# Reshaping a Helical Minibinder on Immunity Protein 26

The binder covers a surface with two characters: a nonpolar, aromatic patch built largely on strands, and a rim of loops carrying positive charge. This surface belongs to the target, immunity protein 26 of a polymorphic toxin system from Bacteroidota; the sequence used may be one domain of it. The binder is a 94-residue minibinder. Structures and outcomes alike are computed from modeled interfaces, and none is measured.

Target sequence: MYTPGRIIYFDPFYFKNGASARSKYFLVLKVIGNVTVLASLPSSKYHLPASLDIDHGCIEIPDGCVNCYVFKNGQIITKCGFSFELDTFLYGQWLDEYDLENLKDKYQVEGIEYKIIGELLEDELQKVINCFTASAVVKRKFKRLLAQSPL

Starting binder sequence: NSLSQEQKDRLVKLIMEKNEEVDSYLQQKVAEKRERGEDGDGGGETIEDIEDEILPLRIAFYLLMYKVKAGAFKREEDVLKLANELYDSVMGNQ

Structure prediction before any mutation:
């Protein structure tokens, strides 16, 4: 279930801070023992003007304290041929760690509590990880976790 | 022709001022919702909805500023149109 590169959909997801539960997509970046590093995908309702033309890949803007990896709309990014219909921004500042056993206990039944959407191509996943580990604005904790070899 | 360095400097200043106004407004909006405990209130934006706008807009303003510095625009009006489009997506129609 929790394999690096998998995009998992939860319905609903129960947030750590007690915010209202809602559906949420996550990308699994790393699993080390009982620690899982997930990147949440935003509910993108905003579209940049076409004349700004943002490319697929890593954006690093240290002066603005922002780092993200862009999945360009229509770009196939998974082994099964999935693409987002809208430009999707994966922010390095929104990385978080989760207890793997707690996730498994909360989200037990595929098709009811969660759904596996796809698995990133290996080179795509590596580009995402490189984007975050090279960033000046990603927390050092996550850069270290992402750089570790799996056990 | 192309924009003068003086025109570029003025446009960069304006772009970054609009970015600051938009960013501050959205940050304050989030802080107020958290203080009131009204996340997901009836008919209103959720905190996640507002937070999901902050970074894309910041990226857009910075990219616009970089394009101005790089000489991508020939007319001040084209830059102002884009800057106002970004600004008004959040701040428009008071």
């Amino acid at each position: 279930m929790y394999t690096p590169g998998r995009i998992i959909y939860f319905d609903p997801f129960y947030f750590k801070n007690g915010a209202s539960a809602r559906s949420k997509y996550f990308l699994v970046l790393k699993v080390i023992g009982n620690v899982t590093v997930l990147a949440s995908l935003p509910s993108s309702k905003y579209h940049l003007p076409a004349s700004l033309d943002i490319d697929h890949g890593c954006i690093e803007i240290p002066d603005g304290c922002v780092n993200c990896y862009v999945f360009k709309n229509g770009q196939i990014i998974t082994k099964c041929g999935f693409s987002f219909e809208l430009d999707t921004f994966l922010y390095g500042q929104w990385l978080d760690e989760y207890d793997l056993e707690n996730l498994k206990d909360k989200y037990q039944v595929e098709g009811i509590e969660y759904k596996i959407i796809g698995e990133l191509l290996e080179d795509e996943l590596q580009k995402v990880i490189n984007c975050f580990t090279a960033s000046a604005v990603v927390k050092r904790k996550f850069k270290r976790l992402l750089a570790q070899s799996p056990l | 022709n192309s924009l003068s360095q003086e025109q570029k400097d003025r446009l960069v200043k304006l772009i970054m001022e609009k970015n600051e106004e938009v960013d501050s407004y959205l940050q304050q909006k989030v802080a107020e919702k958290r203080e009131r405990g009204e996340d997901g209130d009836g008919g209103g934006e959720t905190i996640e909805d507002i937070e999901d706008e902050i970074l894309p807009l910041r990226i857009a303003f910075y990219l616009l500023m970089y394009k101005v510095k790089a000489g991508a625009f020939k007319r001040e009006e084209d830059v102002l149109k884009l800057a106002n489009e970004l600004y008004d997506s959040v701040m428009g129609n008071q």

The binder's helix 2 does most of the work. Its Leu55 and Ile59 sit over the target's Val66, Phe89 and Tyr91, and Tyr62 reaches the target's Ile61, Asp63 and Gly64. Nearer the helix start, the acids Glu48 and Asp49 face the target's Arg22, Lys24 and Lys45. Helix 3 adds a small contact at the target's Pro49. Each mutant below is compared with the working design, the best found so far.

## 1. T46W + I59V

Thr46, in the loop before helix 2, has no steady target contact. Ile59, mid-helix, lies against the target's Ile61, Val66 and Phe89. For the binder in complex with the target, T46W + I59V is predicted to be an affinity-neutral change, so the working design stays. Trp46 now rests on the target's Ser20, while Val59 keeps Ile61 and Val66 but loses Phe89. Valine is smaller yet still nonpolar, which may be why the patch tolerates it.

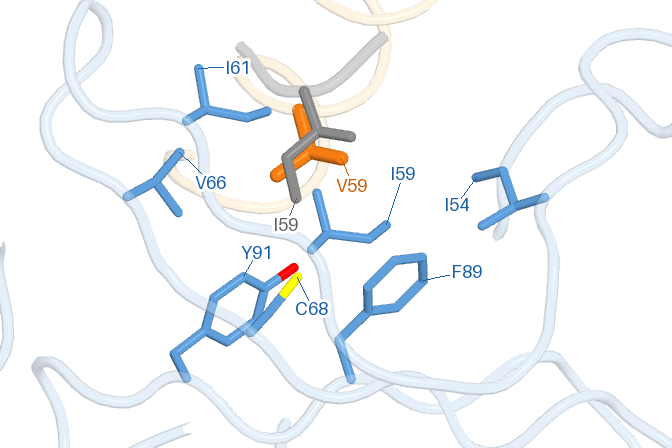
Close-up of I59V, with the old side chain gray, the new one orange, and target residues including Ile61, Val66 and Phe89 blue. Throughout, dashed lines are the polar contacts of just the one model drawn; the text counts only contacts that most of the models share.

## 2. L64Q + L82E

Leu64, late in helix 2, touches the target's Leu52; Leu82, in helix 3, touches Pro49. When both changes enter the working design, predicted binding holds steady, and neither is kept. Gln64 and Glu82 make no steady contact of their own. Elsewhere, the binder's Glu85 gains a hydrogen bond to the target's Ser51, which may offset some of the loss.

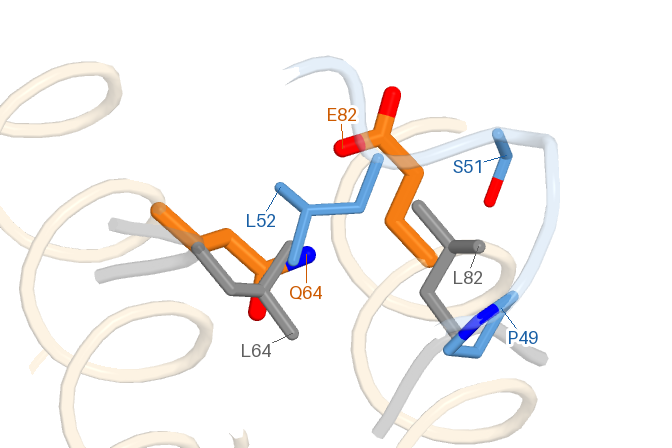
Close-up of L64Q and L82E beside the target's Pro49, Ser51 and Leu52.

## 3. L57I + L64M

Leu57, in helix 2, leans on the target's Tyr46, and Leu64 again meets Leu52. The modeled complex suggests that this pair, versus the working design, does not change binding, so the working design stands. Ile57 keeps Tyr46, and Met64 has only a faint contact with Leu52. All these side chains are nonpolar, so the small effect is plausible.

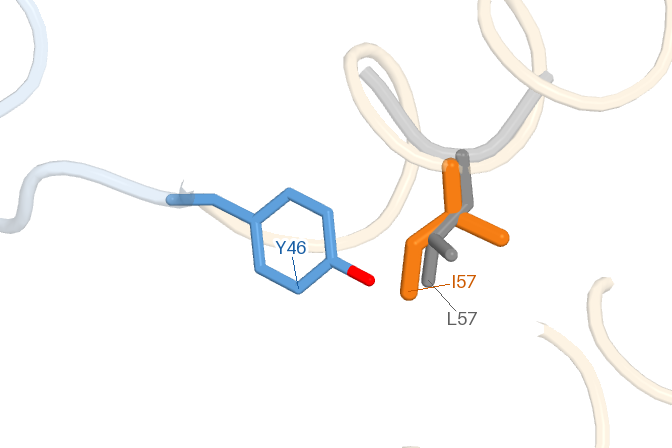
Close-up of L57I beside the target's Tyr46.

## 4. A60I + L63M

Ala60, in helix 2, only grazes the target's Leu48 and Leu52; Leu63 sits against Ile54. Predicted annotation for A60I + L63M: affinity-neutral, with nothing carried forward. The larger Ile60 reaches Tyr46 and Leu48, and Met63 keeps Ile54. But the binder's Asp52 and Tyr62 lose hydrogen bonds to the target's backbone, so gains and losses may cancel.

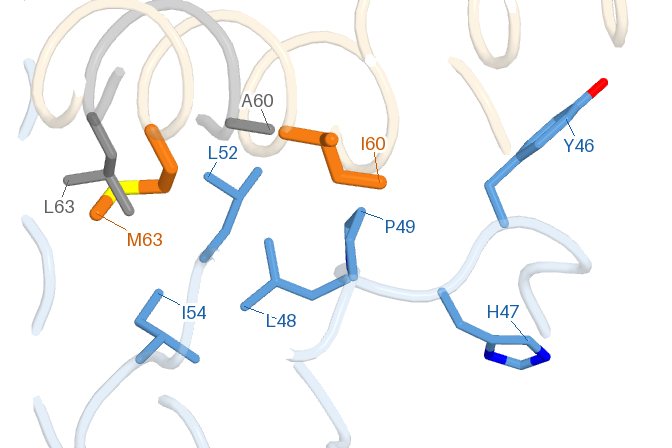
Close-up of A60I and L63M near the target's Tyr46, Leu48, Leu52 and Ile54.

## 5. L55D + K67E

Leu55 lies in the nonpolar patch against the target's Val66, Tyr91 and Trp94. Lys67, farther along helix 2, touches Leu52. For the binder in complex with the target, L55D + K67E is predicted to be an affinity-reducing change, and the working design is retained. Asp55 keeps Tyr91 and gains a hydrogen bond to Gln93, but loses Val66 and Trp94; Glu67 nearly loses Leu52. A charged group probably suits this patch poorly, though the trial doesn't separate the two changes.

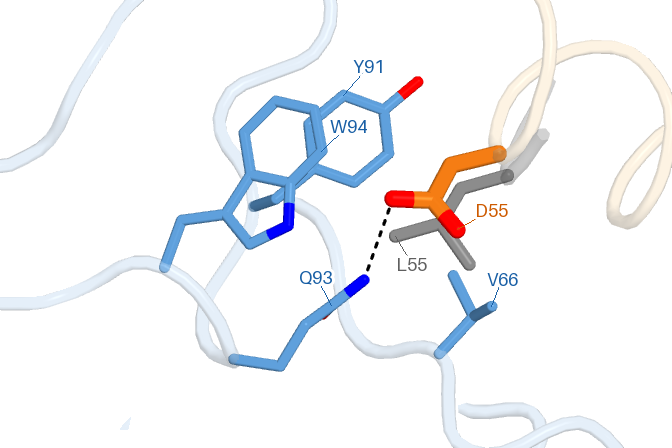
Close-up of L55D among the target's Val66, Tyr91, Gln93 and Trp94.

## 6. R58I + Y62S

Arg58, in helix 2, lies along the target's Gly64 and hydrogen-bonds to its backbone. Tyr62 covers Ile61, Asp63 and Gly64, with a hydrogen bond to the backbone of Asp63. When R58I + Y62S is introduced, predicted binding declines, and the working design is unchanged. Ile58 makes only slight contact with Gly64 and Val66, and Ser62 keeps just Ile61. Losing the large aromatic ring and both hydrogen bonds is a likely cause, with the shares unknown.

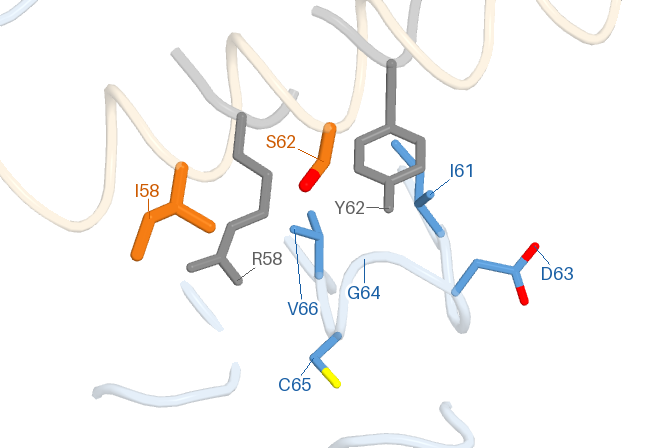
Close-up of R58I and Y62S near the target's Ile61, Asp63, Gly64 and Val66.

## 7. P56M + L57N

Pro56 touches the target's Tyr91, and its neighbor Leu57 touches Tyr46. The modeled complex suggests that P56M + L57N, versus the working design, tightens binding by a large margin. This mutant becomes the working design. Met56 now meets Tyr46, His47, Leu48 and Phe89, while Asn57 has no steady contact. Methionine's long nonpolar side chain offers a likely reason, but Asn57's share isn't isolated.

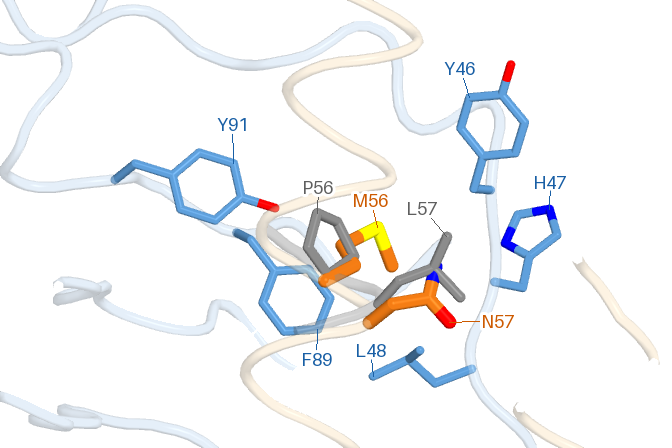
Close-up of P56M and L57N with the target's Tyr46, His47, Leu48, Phe89 and Tyr91.

## 8. E45K + E53M

Glu45, in the loop before helix 2, now contacts and hydrogen-bonds to the target's Tyr46. Glu53, in helix 2, also rests on Tyr46. Predicted annotation for E45K + E53M: affinity-neutral, and the working design stays. Lys45 has no steady contact, whereas Met53 keeps Tyr46. The glutamate contact at 45 may therefore contribute little, unless Met53 compensates.

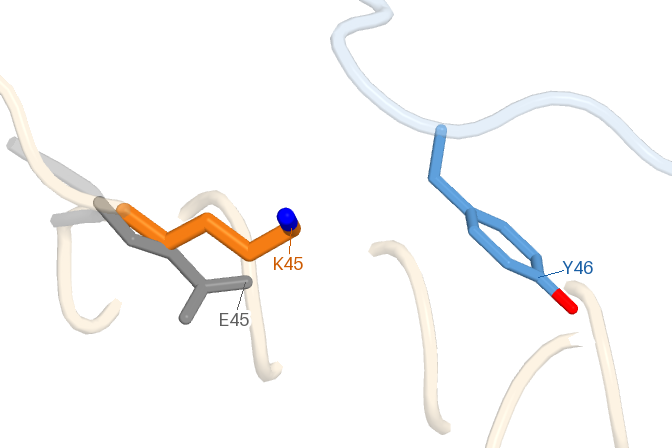
Close-up of E45K beside the target's Tyr46.

## 9. E48D + A60I

Glu48, early in helix 2, forms salt bridges with the target's Arg22 and Lys24 and touches Trp94. Ala60 touches Leu48. For the binder in complex with the target, E48D + A60I is predicted to be an affinity-reducing change and is not adopted. Asp48 keeps Arg22 but loses Lys24 and Trp94, while Ile60 adds Leu52. The binder's Asp49 also loses its salt bridge with Lys45. Aspartate is shorter than glutamate, which may explain part of the decline.

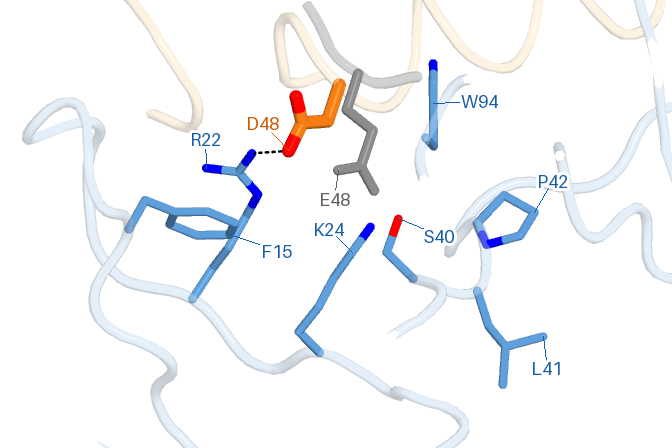
Close-up of E48D near the target's Arg22, Lys24 and Trp94.

## 10. Y62A + E85W

Tyr62 still covers the target's Ile61, Asp63 and Gly64 and hydrogen-bonds to Asp63's backbone; Glu85, in helix 3, touches Pro49. When Y62A + E85W enters the working design, predicted binding declines severely, and the mutant is dropped. Ala62 keeps Ile61 and gains Val66, Trp85 keeps Pro49, and the whole binder shifts. Loss of the tyrosine ring and its hydrogen bond is the likelier cause, though Trp85 can't be excluded.

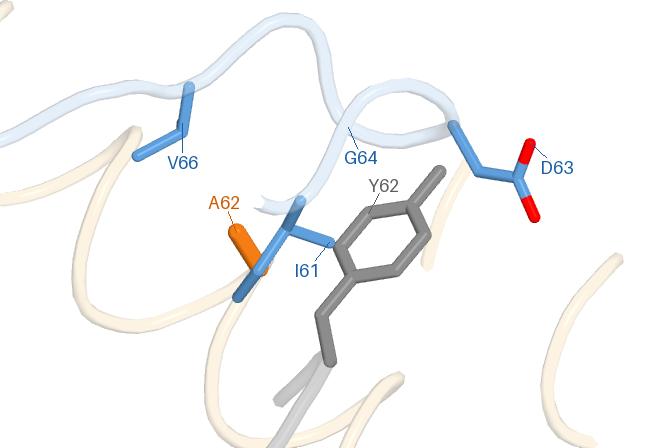
Close-up of Y62A with the target's Ile61, Asp63, Gly64 and Val66.

## 11. T46E + R58T

Thr46 now touches the target's Arg22, and Arg58 contacts Gly64 and hydrogen-bonds to its backbone. The modeled complex suggests that T46E + R58T, versus the working design, does not change binding, so nothing is carried forward. Glu46 gains a salt bridge with Arg22; Thr58 keeps Gly64 without the hydrogen bond. The new charge pairing may balance that loss.

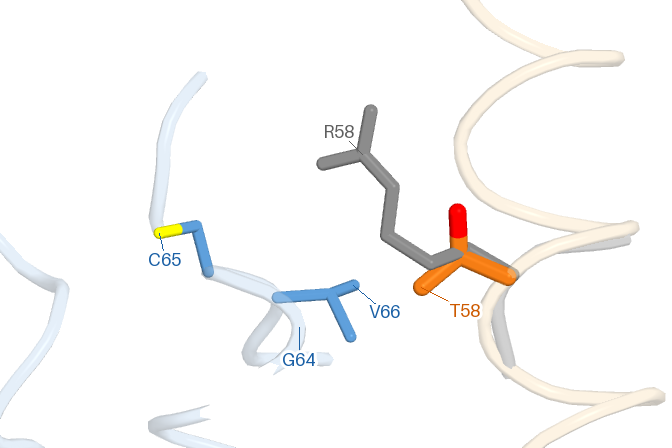
Close-up of R58T beside the target's Gly64, Cys65 and Val66.

## 12. E53D + A60L

Glu53 touches the target's Tyr46, and Ala60 touches Leu48. Predicted annotation for E53D + A60L: affinity-neutral, leaving the working design in place. Asp53 loses steady contact, while Leu60 keeps Leu48 and adds Leu52. The extra nonpolar contact may offset losses that include Asp49's salt bridge with Lys45.

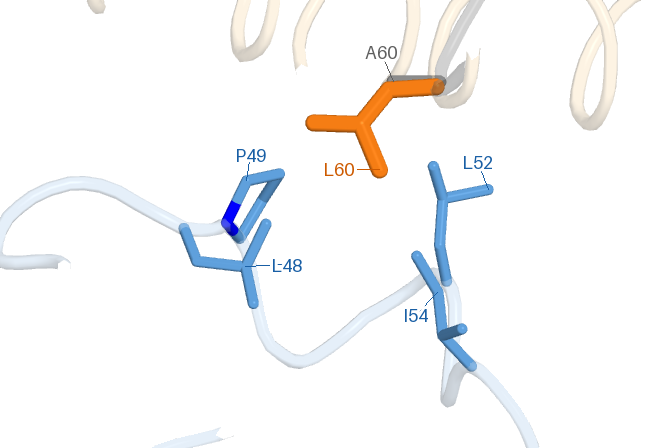
Close-up of A60L near the target's Leu48, Pro49, Leu52 and Ile54.

## 13. D49L + I59T

Asp49, early in helix 2, pairs with the target's Lys45 and hydrogen-bonds to Ser43. The binder's Ile59 sits among the target's Ile59, Ile61, Val66, Cys68 and Phe89. For the binder in complex with the target, D49L + I59T is predicted to be an affinity-reducing change, and the working design holds. Leu49 keeps only Ser43, Thr59 has just a hydrogen bond to Tyr91, and the binder shifts. One change removes a charge and the other adds polarity in a nonpolar pocket; either could contribute.

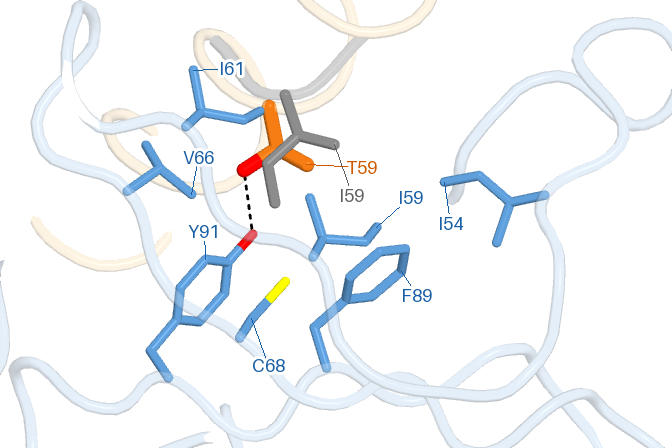
Close-up of I59T among the target's Ile59, Ile61, Val66, Cys68, Phe89 and Tyr91.

## 14. T46W + D52H

Thr46 touches the target's Arg22. Asp52, in helix 2, touches Pro42 and Tyr91 and hydrogen-bonds to Tyr91. When T46W + D52H is introduced, predicted binding improves, and this mutant becomes the working design. Trp46 keeps Arg22 and adds Ser20, including a hydrogen bond to its backbone. His52 keeps Pro42 and Tyr91 while adding Tyr46, Phe89 and a hydrogen bond to Ser43's backbone. Histidine's aromatic ring plausibly suits these aromatic neighbors, but credit remains shared.

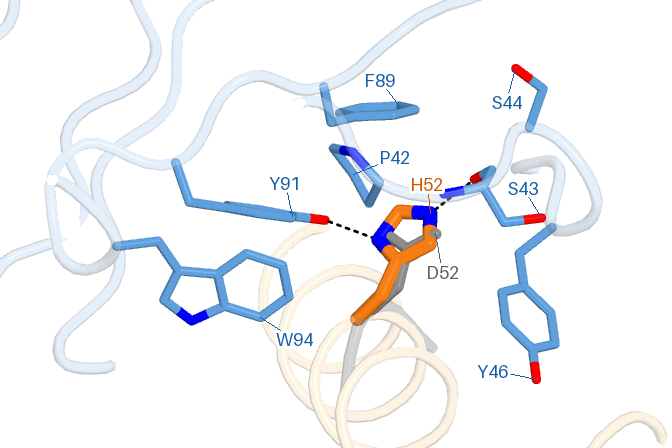
Close-up of D52H with the target's Pro42, Ser43, Tyr46, Phe89 and Tyr91.

## 15. E51N + H52R

Glu51, in helix 2, rests on the target's Trp94. His52 touches Pro42, Tyr46, Phe89 and Tyr91, with hydrogen bonds to Tyr91 and Ser43's backbone. The modeled complex suggests that E51N + H52R, versus the working design, loosens binding greatly; neither change is kept. Asn51 keeps Trp94, but Arg52 trades the histidine contacts for Trp94 and sits near the like-charged Lys24. The binder shifts too. Charge repulsion is a probable contributor.

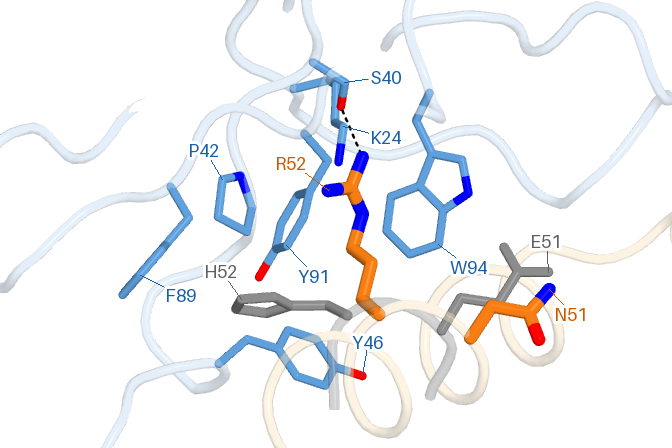
Close-up of E51N and H52R near the target's Lys24, Pro42, Tyr46, Tyr91 and Trp94.

## 16. I50V + H52G

Ile50, in helix 2, has no steady target contact, while His52 holds the contacts just described. Predicted annotation for I50V + H52G: affinity-reducing, so the working design remains. Val50 still makes no steady contact, and Gly52 has only slight contact with Tyr91 and Trp94. Glycine has no side chain to replace histidine's interactions, the likeliest reason for the decline.

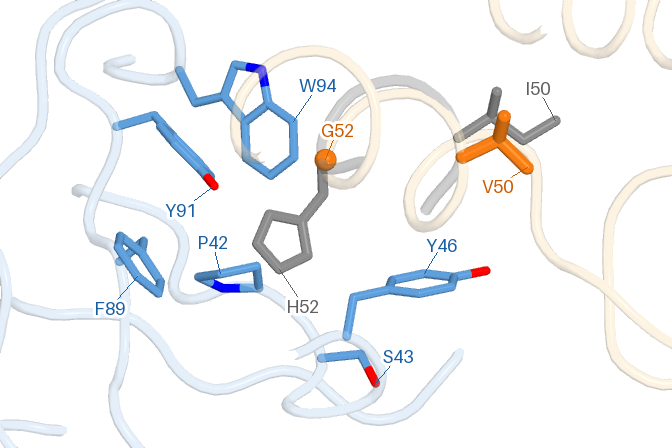
Close-up of I50V and H52G with the target's Pro42, Ser43, Phe89, Tyr91 and Trp94.

## The design that emerges

The overall best is the mutant from trial 14, carrying T46W, D52H, P56M and L57N. It is predicted to bind far better than the start.

Final binder sequence: NSLSQEQKDRLVKLIMEKNEEVDSYLQQKVAEKRERGEDGDGGGEWIEDIEHEILMNRIAFYLLMYKVKAGAFKREEDVLKLANELYDSVMGNQ

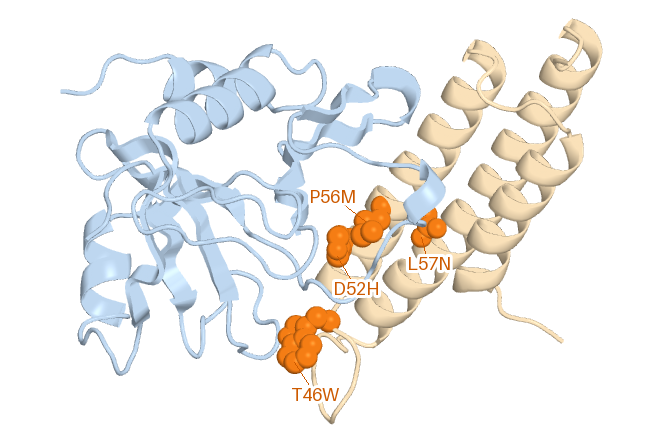
The whole final complex, with the target pale blue, the binder pale orange, and side chains that differ from the start as orange spheres.

## What this target wants from a binder

The predictions favor a helix with a nonpolar center, an acidic beginning and a tyrosine farther along. At 55 and 59, nonpolar side chains suit the target's patch: valine is tolerated at 59, while aspartate at 55 and threonine at 59 each appear in weaker pairs. At 56, methionine accompanies the largest gain, shared with Asn57. At 52, histidine looks better than arginine or glycine, though every comparison includes a second change.

Tyr62 appears valuable, since both mutants that lose it decline. Glu48 and Asp49 suit the target's positive rim, but their replacements were also tested in pairs. Positions 45, 46, 53, 60 and 64 tolerate several substitutions in at least some pairings. The main things to avoid are charge or added polarity in the nonpolar patch, positive charge near the target's Lys24, and loss of the large side chains at 52 and 62.